The site on this target, a DUF6129 domain-containing protein from Betaproteobacteria, poses a mixed chemical problem. Nonpolar side chains on its strands lie among acidic and basic residues and exposed loop backbone, so a binder must cover the former while satisfying the polar groups it shields from water. Every structure and binding outcome described here is computed, not measured.

Target sequence: MISNDILGAVAAMVSEQGAGEAVVSTMRVRWPNLRFTYCSDDDMPPRLGPALTGPGFNLYLIANGDHCLALTKDPDVAIGVVVAEVVED

Starting antibody Fv: VH: EVKLVESGGGLVQPGGSLRLSCATSGFNPLFTNEAWVRQPPGKALEWLAFIQNIAGFITTDYSASVKGRFTISRDNSQSILYLQMNTLRAEDSATYYCARPGDDEEPFPYWGQGTLVTVSA VL: QVLMTQTPLSLPVSLGDQASISCRSSQSLLDSDGDNMLEWYLQKPGQSPKLLIYKASNRASGVPDRFSGSGSGTDFTLKISRVEAEDLGVYYCFQGMKFPWTFGGGTKLEIK

Here is the predicted structure of the unmutated complex.
Amino acid sequence: MISNDILGAVAAMVSEQGAGEAVVSTMRVRWPNLRFTYCSDDDMPPRLGPALTGPGFNLYLIANGDHCLALTKDPDVAIGVVVAEVVED
Amino acid sequence: EVKLVESGGGLVQPGGSLRLSCATSGFNPLFTNEAWVRQPPGKALEWLAFIQNIAGFITTDYSASVKGRFTISRDNSQSILYLQMNTLRAEDSATYYCARPGDDEEPFPYWGQGTLVTVSA
Amino acid sequence: QVLMTQTPLSLPVSLGDQASISCRSSQSLLDSDGDNMLEWYLQKPGQSPKLLIYKASNRASGVPDRFSGSGSGTDFTLKISRVEAEDLGVYYCFQGMKFPWTFGGGTKLEIK
Repeated sequence: MISNDILGAVAAMVSEQGAGEAVVSTMRVRWPNLRFTYCSDDDMPPRLGPALTGPGFNLYLIANGDHCLALTKDPDVAIGVVVAEVVED
Repeated sequence: EVKLVESGGGLVQPGGSLRLSCATSGFNPLFTNEAWVRQPPGKALEWLAFIQNIAGFITTDYSASVKGRFTISRDNSQSILYLQMNTLRAEDSATYYCARPGDDEEPFPYWGQGTLVTVSA
Repeated sequence: QVLMTQTPLSLPVSLGDQASISCRSSQSLLDSDGDNMLEWYLQKPGQSPKLLIYKASNRASGVPDRFSGSGSGTDFTLKISRVEAEDLGVYYCFQGMKFPWTFGGGTKLEIK
């Protein structure tokens, strides 16, 4: 479960520090029971859009499915966040 | 396009080790679900191992018959899926396949041609 | 572990016949989204397995509409409305609901 307060805090951290492994490492310390990873938004599959968009980044949620990990938009089942960097031309 | 090619099979003595490789192409390495399946000659298919990568989160699981002896792994920089097989037994003799998902939630439409492993004294 | 029981083990047919293959699981394959995590594969002689049906009833890309899957929970059926020579081989059901994932024992479709 990932509250709106946690999502807002994650988005603020990315806005302040920039998308990257450094900010994600800080998130892992702050929320040790949640999972965090970083990638390019270009690598995200097009079928499911982001749970939250911000300047230069998208946030996606990860949940335990019945049989494996899955992307979700439902924060109530979420166990982790993907910080996806959006590179402007 | 997605393509899978297994290699590394051969003849090995009981108690020995082999590493199978599955060269993969045409996929996003950050969103993979890959499996190893074997088939002893004239017998049914048997699922062995699974590796999932979702944006850097890695999950593995194994059949009871191989857990503790076999290890599934992946080298994303080379696009190679591995199966490390240790402590091999005669009952591990089979054709070994790698398989991966397709688009639109198809679980395993893509399979390699298989590589034969024979465990014999 | 989830046991997958296929019947019959061998199914002799004439070309053009309807064929029906049963798969029974020891536990429900219905997930929390309402999907049945049941797949059907065909392995033709000397070939790798080919996905036919996923989620019990969805045809995979390129699979002819003479193949249909049905069932829910623990009882599943694959039907072939008009068997063609290219349909001969061994059919496997597979559950992807619970680790370890398991195949059925196979059903050989052959000319009588």

Binder residues carry HC (heavy chain) or LC (light chain), and unprefixed residues belong to the target. Numbering is sequential along each chain and follows no antibody scheme. Each step modifies the working design, the best obtained up to that point.

## Step 1: LC D31E

LC D31, in CDR-L1, rests against D66 despite their like charges. Predicted binding after LC D31E is reduced. The variant has no reliable pose, so its contacts cannot explain the loss, although a longer acid may bring its charge closer to D66. The starting design is retained.

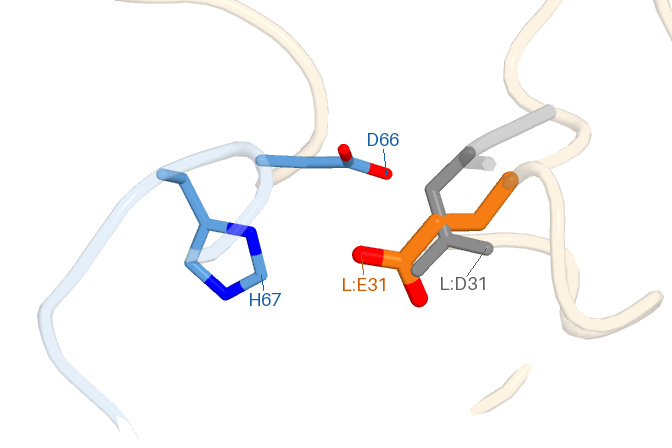
LC D31E is shown with target D66 and H67, with the old side chain gray, the new one orange and target residues blue, as in all close-ups. The close-ups each come from a single predicted structure, whose polar contacts are dashed; only those that persist from model to model count as bonds in the text.

## Step 2: HC A55S/LC D31N

HC A55, in CDR-H2, touches V82 and hydrogen-bonds to T37 through its backbone, while LC D31 abuts D66. If HC A55S/LC D31N is introduced, binding is expected to weaken. No dependable pose emerges. Removing the like charge is evidently not enough in this combination, perhaps because serine adds polarity beside V82. Neither substitution is kept.

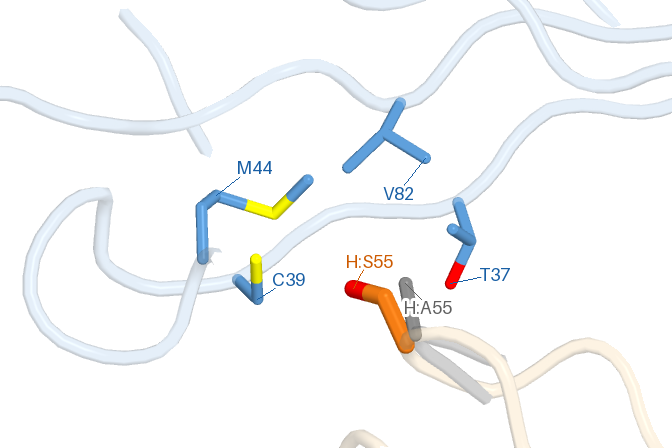
HC A55S is shown with target T37, C39, M44 and V82.

## Step 3: HC F31H/LC D31Y

HC F31, in CDR-H1, covers D43, M44 and P45, and LC D31 lies against D66. The modelled effect of HC F31H/LC D31Y is a much looser hold on the target. The complex cannot be placed with confidence. Histidine may be too polar for the methionine and proline, or tyrosine may fit poorly beside D66. Both are discarded.

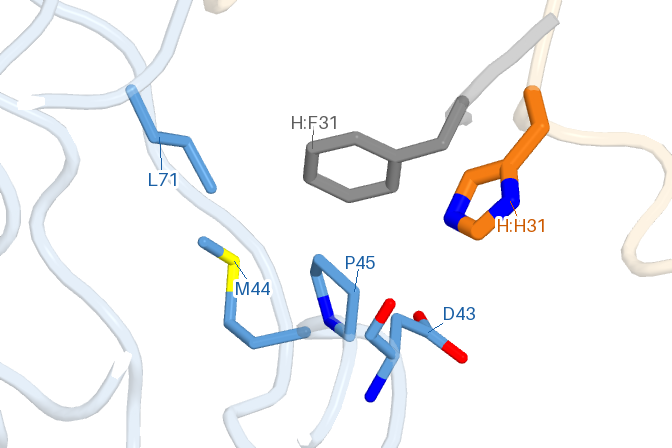
HC F31H, laid onto the earlier design's pose, is shown with target D43, M44, P45 and L71.

## Step 4: LC W101R

LC W101, in CDR-L3, only grazes H67. LC W101R greatly strengthens predicted binding. The arginine lies against H67 and hydrogen-bonds to its backbone. A long, flexible donor probably reaches a loop carbonyl that the rigid indole cannot, and its positive charge may suit the neighborhood of D66. This variant becomes the working design.

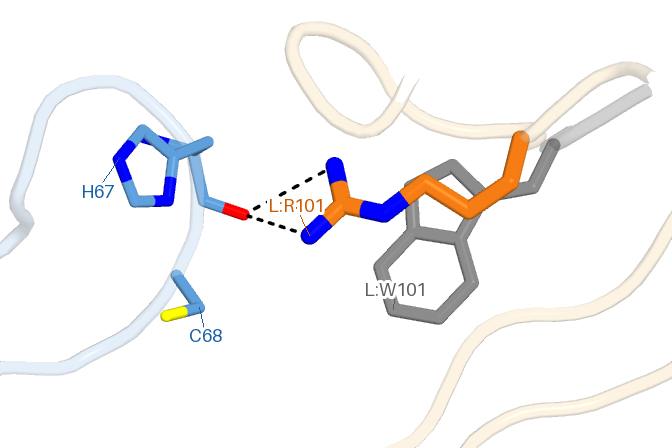
LC W101R is shown with target H67 and C68.

## Step 5: HC A55V/HC F57T/LC G96L

HC A55 now contacts M44 and V82 and keeps its backbone bond to T37. HC F57, also in CDR-H2, spreads over R35, F36, T37, I62 and V82, whereas LC G96, in CDR-L3, skims H67. After HC A55V/HC F57T/LC G96L, the computed affinity is higher.

HC V55 preserves the backbone bond and contacts C39 and V82. HC T57 only brushes the strands, and LC L96 remains marginal at H67. Elsewhere, LC D31 gains contact with H67 and HC I54 loses L71. Smaller branched side chains may seat CDR-H2 better, but no single substitution can be credited. All three are carried forward.

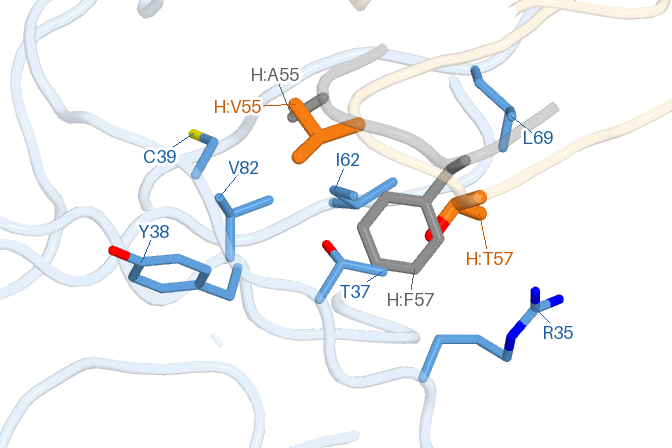
HC F57T and HC A55V are shown with target R35, T37, C39, I62 and V82.

## Step 6: HC T57F/LC F99S

HC T57 lightly touches R35, T37, I62 and L69, and LC F99, in CDR-L3, is at the edge of H67. Should HC T57F/LC F99S be adopted, the target is predicted to be held more weakly.

The restored ring meets R35, T37, I62 and G80, and the HC G56 backbone bonds to R35. However, LC S99 makes no lasting contact, HC I54 loses A70, and LC D31 loses H67. Broader coverage at one position may come at its neighbors' expense. The working design stands.

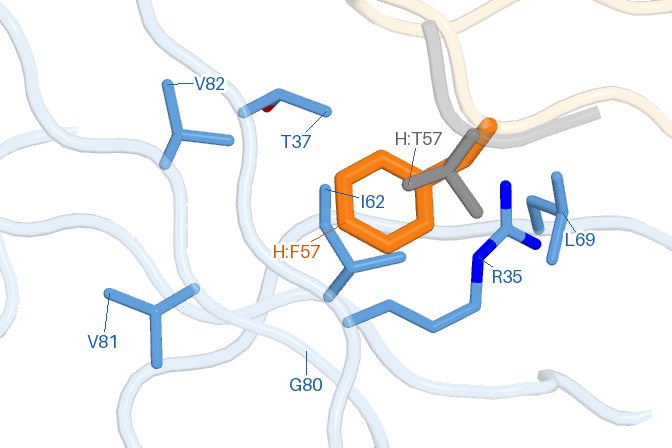
HC T57F is shown with target R35, T37, I62 and G80.

## Step 7: HC N28G/LC D31L/LC S32T

HC N28, in CDR-H1, hydrogen-bonds to the D43 backbone. LC D31 touches D66 and bonds to H67, and LC S32 bonds to D66 through both backbone and side chain. Modelled binding after HC N28G/LC D31L/LC S32T is sharply reduced. No trustworthy pose results. Glycine and leucine lack hydrogen-bonding side chains, so polar anchors in both chains are probably lost together. The set is rejected.

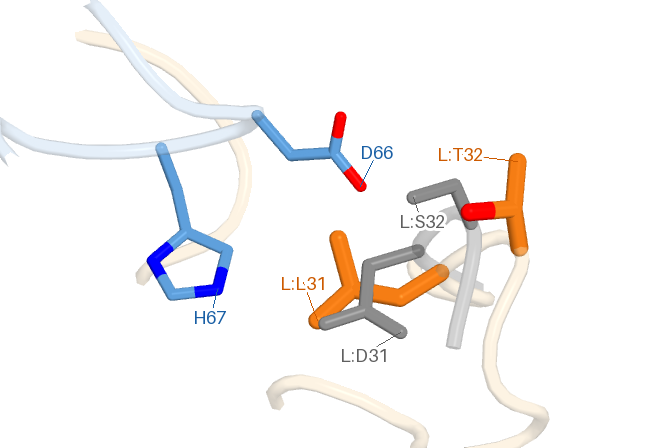
LC S32T and LC D31L, laid onto the earlier design's pose, are shown with target D66 and H67.

## Step 8: LC M37Q

LC M37, in CDR-L1, lies against H67. If LC M37Q is introduced, predicted binding weakens. Glutamine keeps the contact and adds a hydrogen bond to H67, but LC D31 no longer rests on that residue. The new bond may not repay the cost of desolvating an amide and disturbing a neighbor. Methionine stays.

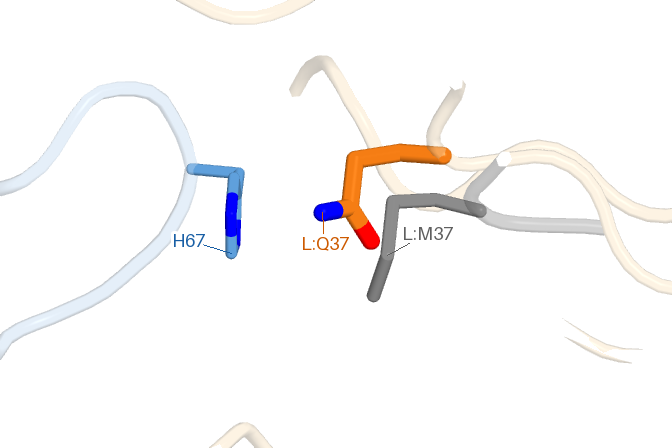
LC M37Q is shown with target H67.

## Step 9: HC L30V/HC I58W/LC F99Y

HC L30, in CDR-H1, rests on D43. HC I58, in CDR-H2, skims R35 and L69, as LC F99 does H67. The expected effect of HC L30V/HC I58W/LC F99Y is a looser hold.

HC V30 still touches D43, LC Y99 contacts H67 and bonds to its backbone, and HC V55 gains M44. HC W58 finds no stable partner. These largely favorable contacts do not explain the decline, and none of the substitutions is kept.

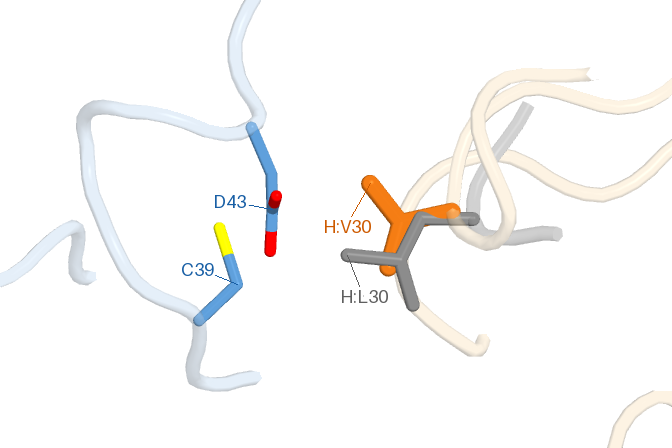
HC L30V is shown with target C39 and D43.

## Step 10: HC T57V/HC P101A

HC T57 makes only glancing contact with R35, T37, I62 and L69, and HC P101, in CDR-H3, has no persistent partner. HC T57V/HC P101A strengthens computed binding.

HC V57 settles on R35 and I62, and HC V55 gains packing against T37. Exchanging a hydroxyl for a methyl plausibly suits I62 and the aliphatic stem of R35 without adding bulk. HC A101 remains off the target but could act through loop shape. Both enter the working design.

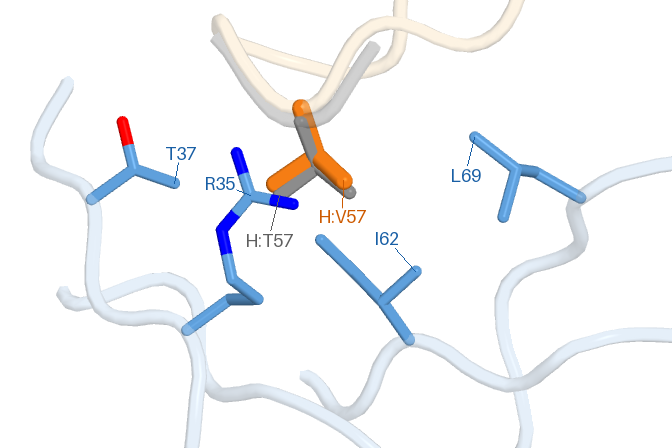
HC T57V is shown with target R35, T37, I62 and L69.

## Step 11: HC Q52K/LC L96F

HC Q52, in CDR-H2, contacts C68 and L69 and hydrogen-bonds to the L69 backbone, while LC L96 grazes H67. After HC Q52K/LC L96F, the predicted affinity is lower.

HC K52 retains L69 and the bond but loses C68, which LC F96 now touches. HC V57 also reaches L69. The contacts give no clear cause, though lysine would be costlier to bury than a neutral amide. The pair is dropped.

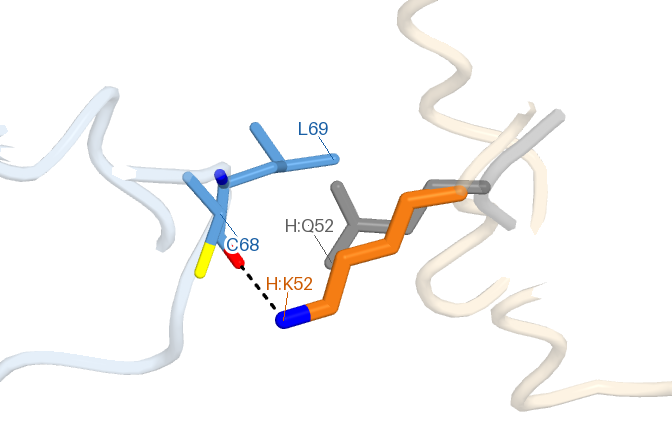
HC Q52K is shown with target C68 and L69.

## Step 12: HC L30F/HC I54R

HC L30 touches D43, and HC I54, in CDR-H2, sits on I62, L69 and A70. Should HC L30F/HC I54R be adopted, the target is expected to be held far more weakly. The pose becomes uncertain. A charged guanidinium on this nonpolar patch is a likely cause, although the added ring may contribute. The working design is unchanged.

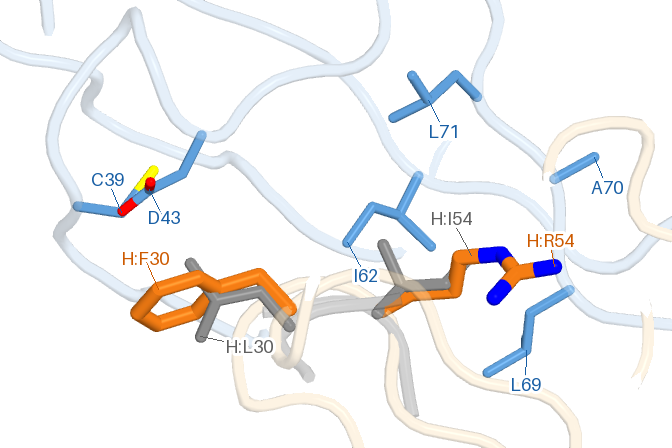
HC I54R and HC L30F are shown with target D43, I62, L69 and A70.

## Step 13: HC V55M/LC S32G

HC V55 fits against T37, C39 and V82 with a backbone bond to T37, and LC S32 hydrogen-bonds to D66. Predicted binding after HC V55M/LC S32G is greatly reduced. No convincing pose is found. Methionine may be too long for this position, and glycine removes the hydroxyl that engages D66. Neither is retained.

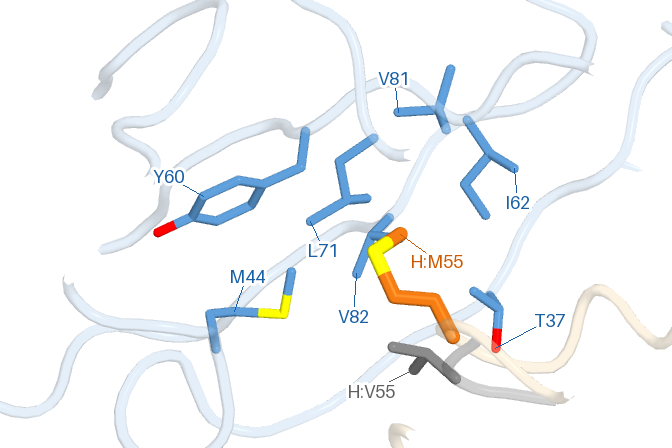
HC V55M, laid onto the earlier design's pose, is shown with target T37, M44, I62 and V82.

## Step 14: HC N28D/LC F99W

HC N28 bonds to the D43 backbone, and LC F99 scarcely reaches H67. If HC N28D/LC F99W is introduced, modelled binding weakens. HC D28 loses the bond and only skims D43, while LC W99 makes fuller contact with H67. Replacing an amide donor with a negative charge beside an acid probably outweighs that gain. Both are set aside.

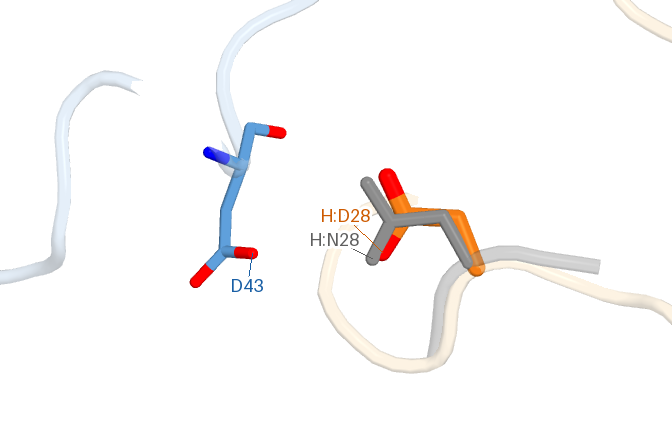
HC N28D is shown with target D43.

## Step 15: HC Q52Y/HC I54W

HC Q52 contacts C68 and bonds to the L69 backbone, next to HC I54 on I62, L69 and A70. The computed effect of HC Q52Y/HC I54W is a much looser hold. The variant cannot be reliably positioned. Two large rings may overfill this region, suggesting that hydrophobicity cannot make up for shape. The working design is kept.

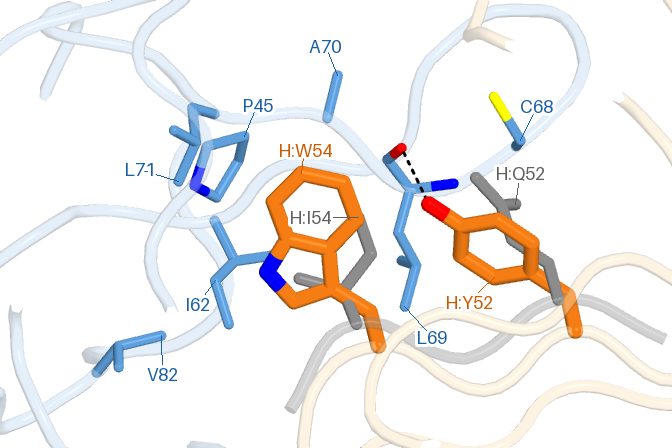
HC I54W and HC Q52Y are shown with target I62, C68, L69 and A70.

## Step 16: HC V55T/HC P107A

HC V55 touches T37, C39 and V82 and bonds to T37 through its backbone, whereas HC P107, in CDR-H3, makes no sustained contact. HC V55T/HC P107A strengthens predicted binding.

HC T55 now bonds to T37 through its side chain and keeps V82, though it loses C39. Threonine appears to suit this boundary by offering both a hydroxyl and a methyl. HC A107 stays off the target, but an indirect contribution cannot be excluded. Both are carried forward.

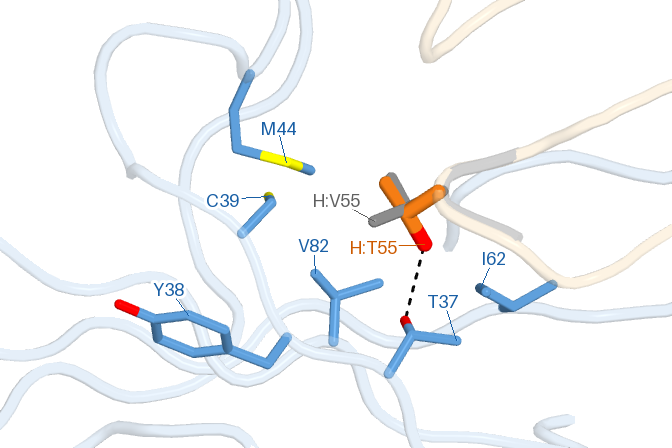
HC V55T is shown with target T37, C39 and V82.

## Step 17: HC L30Y/HC T55S/LC S32E

HC L30 rests on D43, HC T55 bonds to T37 and touches V82, and LC S32 bonds to D66. After HC L30Y/HC T55S/LC S32E, the expected affinity is much lower.

HC Y30 only grazes D43. HC S55 reverts to a backbone bond with T37 and trades V82 for C39. LC E32 lies against D66, keeping only its backbone bond. Losing the threonine methyl and placing an acid against an acid could each be costly. All three are rejected.

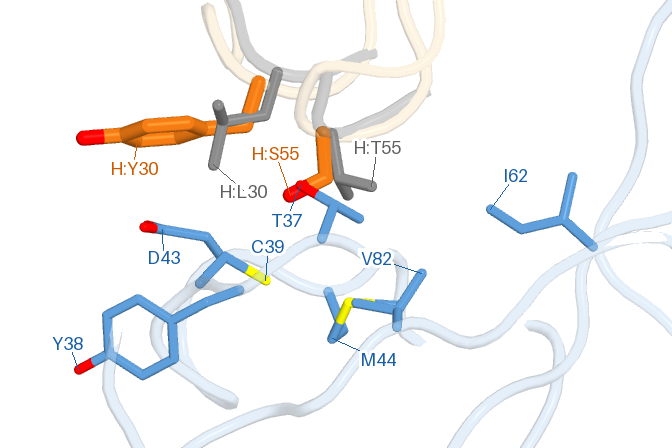
HC T55S and HC L30Y are shown with target T37, C39, D43 and V82.

## Step 18: HC T55P/HC V57F

HC T55 engages T37 and V82, and HC V57 lies on R35 and I62. Should HC T55P/HC V57F be adopted, the target is predicted to be held far more weakly.

HC P55, lacking both a hydroxyl and a backbone NH, touches T37 without bonding and loses V82. HC F57 adds L69, but HC I54 loses A70, as in step 6. The missing bond and a crowding ring may both contribute. Neither is kept.

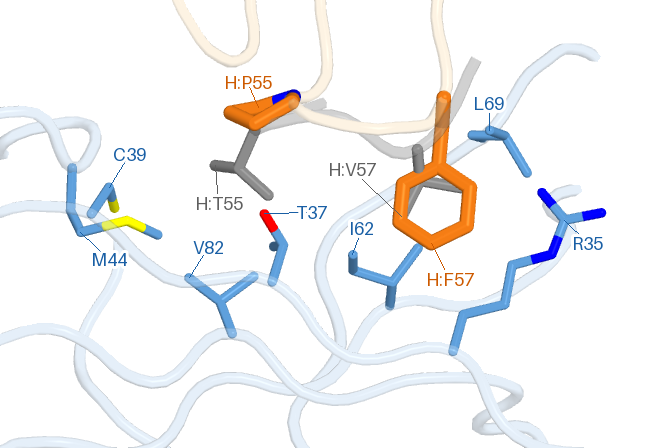
HC V57F and HC T55P are shown with target R35, T37, I62, L69 and V82.

## Final design and site requirements

The best design is that of step 16, which has a confidently modelled interface and is predicted to bind far better than the start. It carries HC A55T/HC F57V/HC P101A/HC P107A and LC G96L/LC W101R.

Final sequence: VH: EVKLVESGGGLVQPGGSLRLSCATSGFNPLFTNEAWVRQPPGKALEWLAFIQNITGVITTDYSASVKGRFTISRDNSQSILYLQMNTLRAEDSATYYCARAGDDEEAFPYWGQGTLVTVSA VL: QVLMTQTPLSLPVSLGDQASISCRSSQSLLDSDGDNMLEWYLQKPGQSPKLLIYKASNRASGVPDRFSGSGSGTDFTLKISRVEAEDLGVYYCFQLMKFPRTFGGGTKLEIK

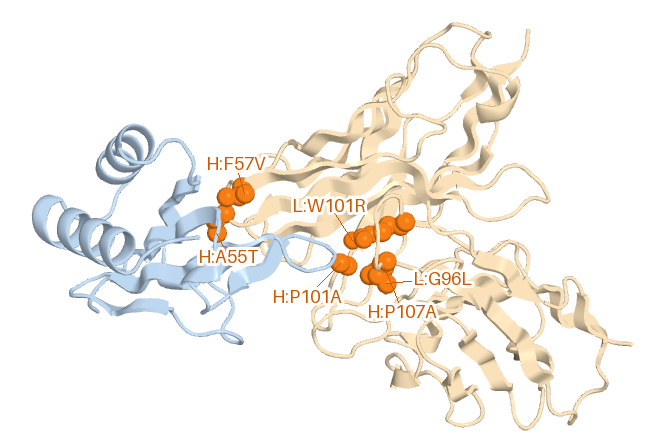
The final complex is shown with the target pale blue, the binder pale orange and the side chains that differ from the start as orange spheres.

On the strands, the predictions favor compact, branched side chains: HC I54 on I62, L69 and A70, HC V57 on R35 and I62, and HC T55 bridging polar T37 and nonpolar V82. The neutral amide of HC Q52 engages the L69 backbone, with HC T59 also touching L69. Around D43, the favored arrangement is an amide donor at HC N28, leucine at HC L30 and the HC F31 ring over M44 and P45. The HC D103 backbone bonds to R47.

At the loop bearing D66 and H67, the clearest predicted gain comes from LC R101, a long donor reaching the H67 backbone. It is accompanied by nonpolar LC M37, the small hydroxyl of LC S32, and LC D31, which bonds to H67 and is not improved upon despite its charge.

The predictions disfavor new acids beside D43 or D66, positive charge or large rings at HC positions 52 and 54, phenylalanine restored at HC position 57, and serine, methionine or proline at HC position 55. These cautions come from combined substitutions and are therefore less certain individually. An added contact is also no guarantee of better predicted binding, particularly when a neighbor loses its own.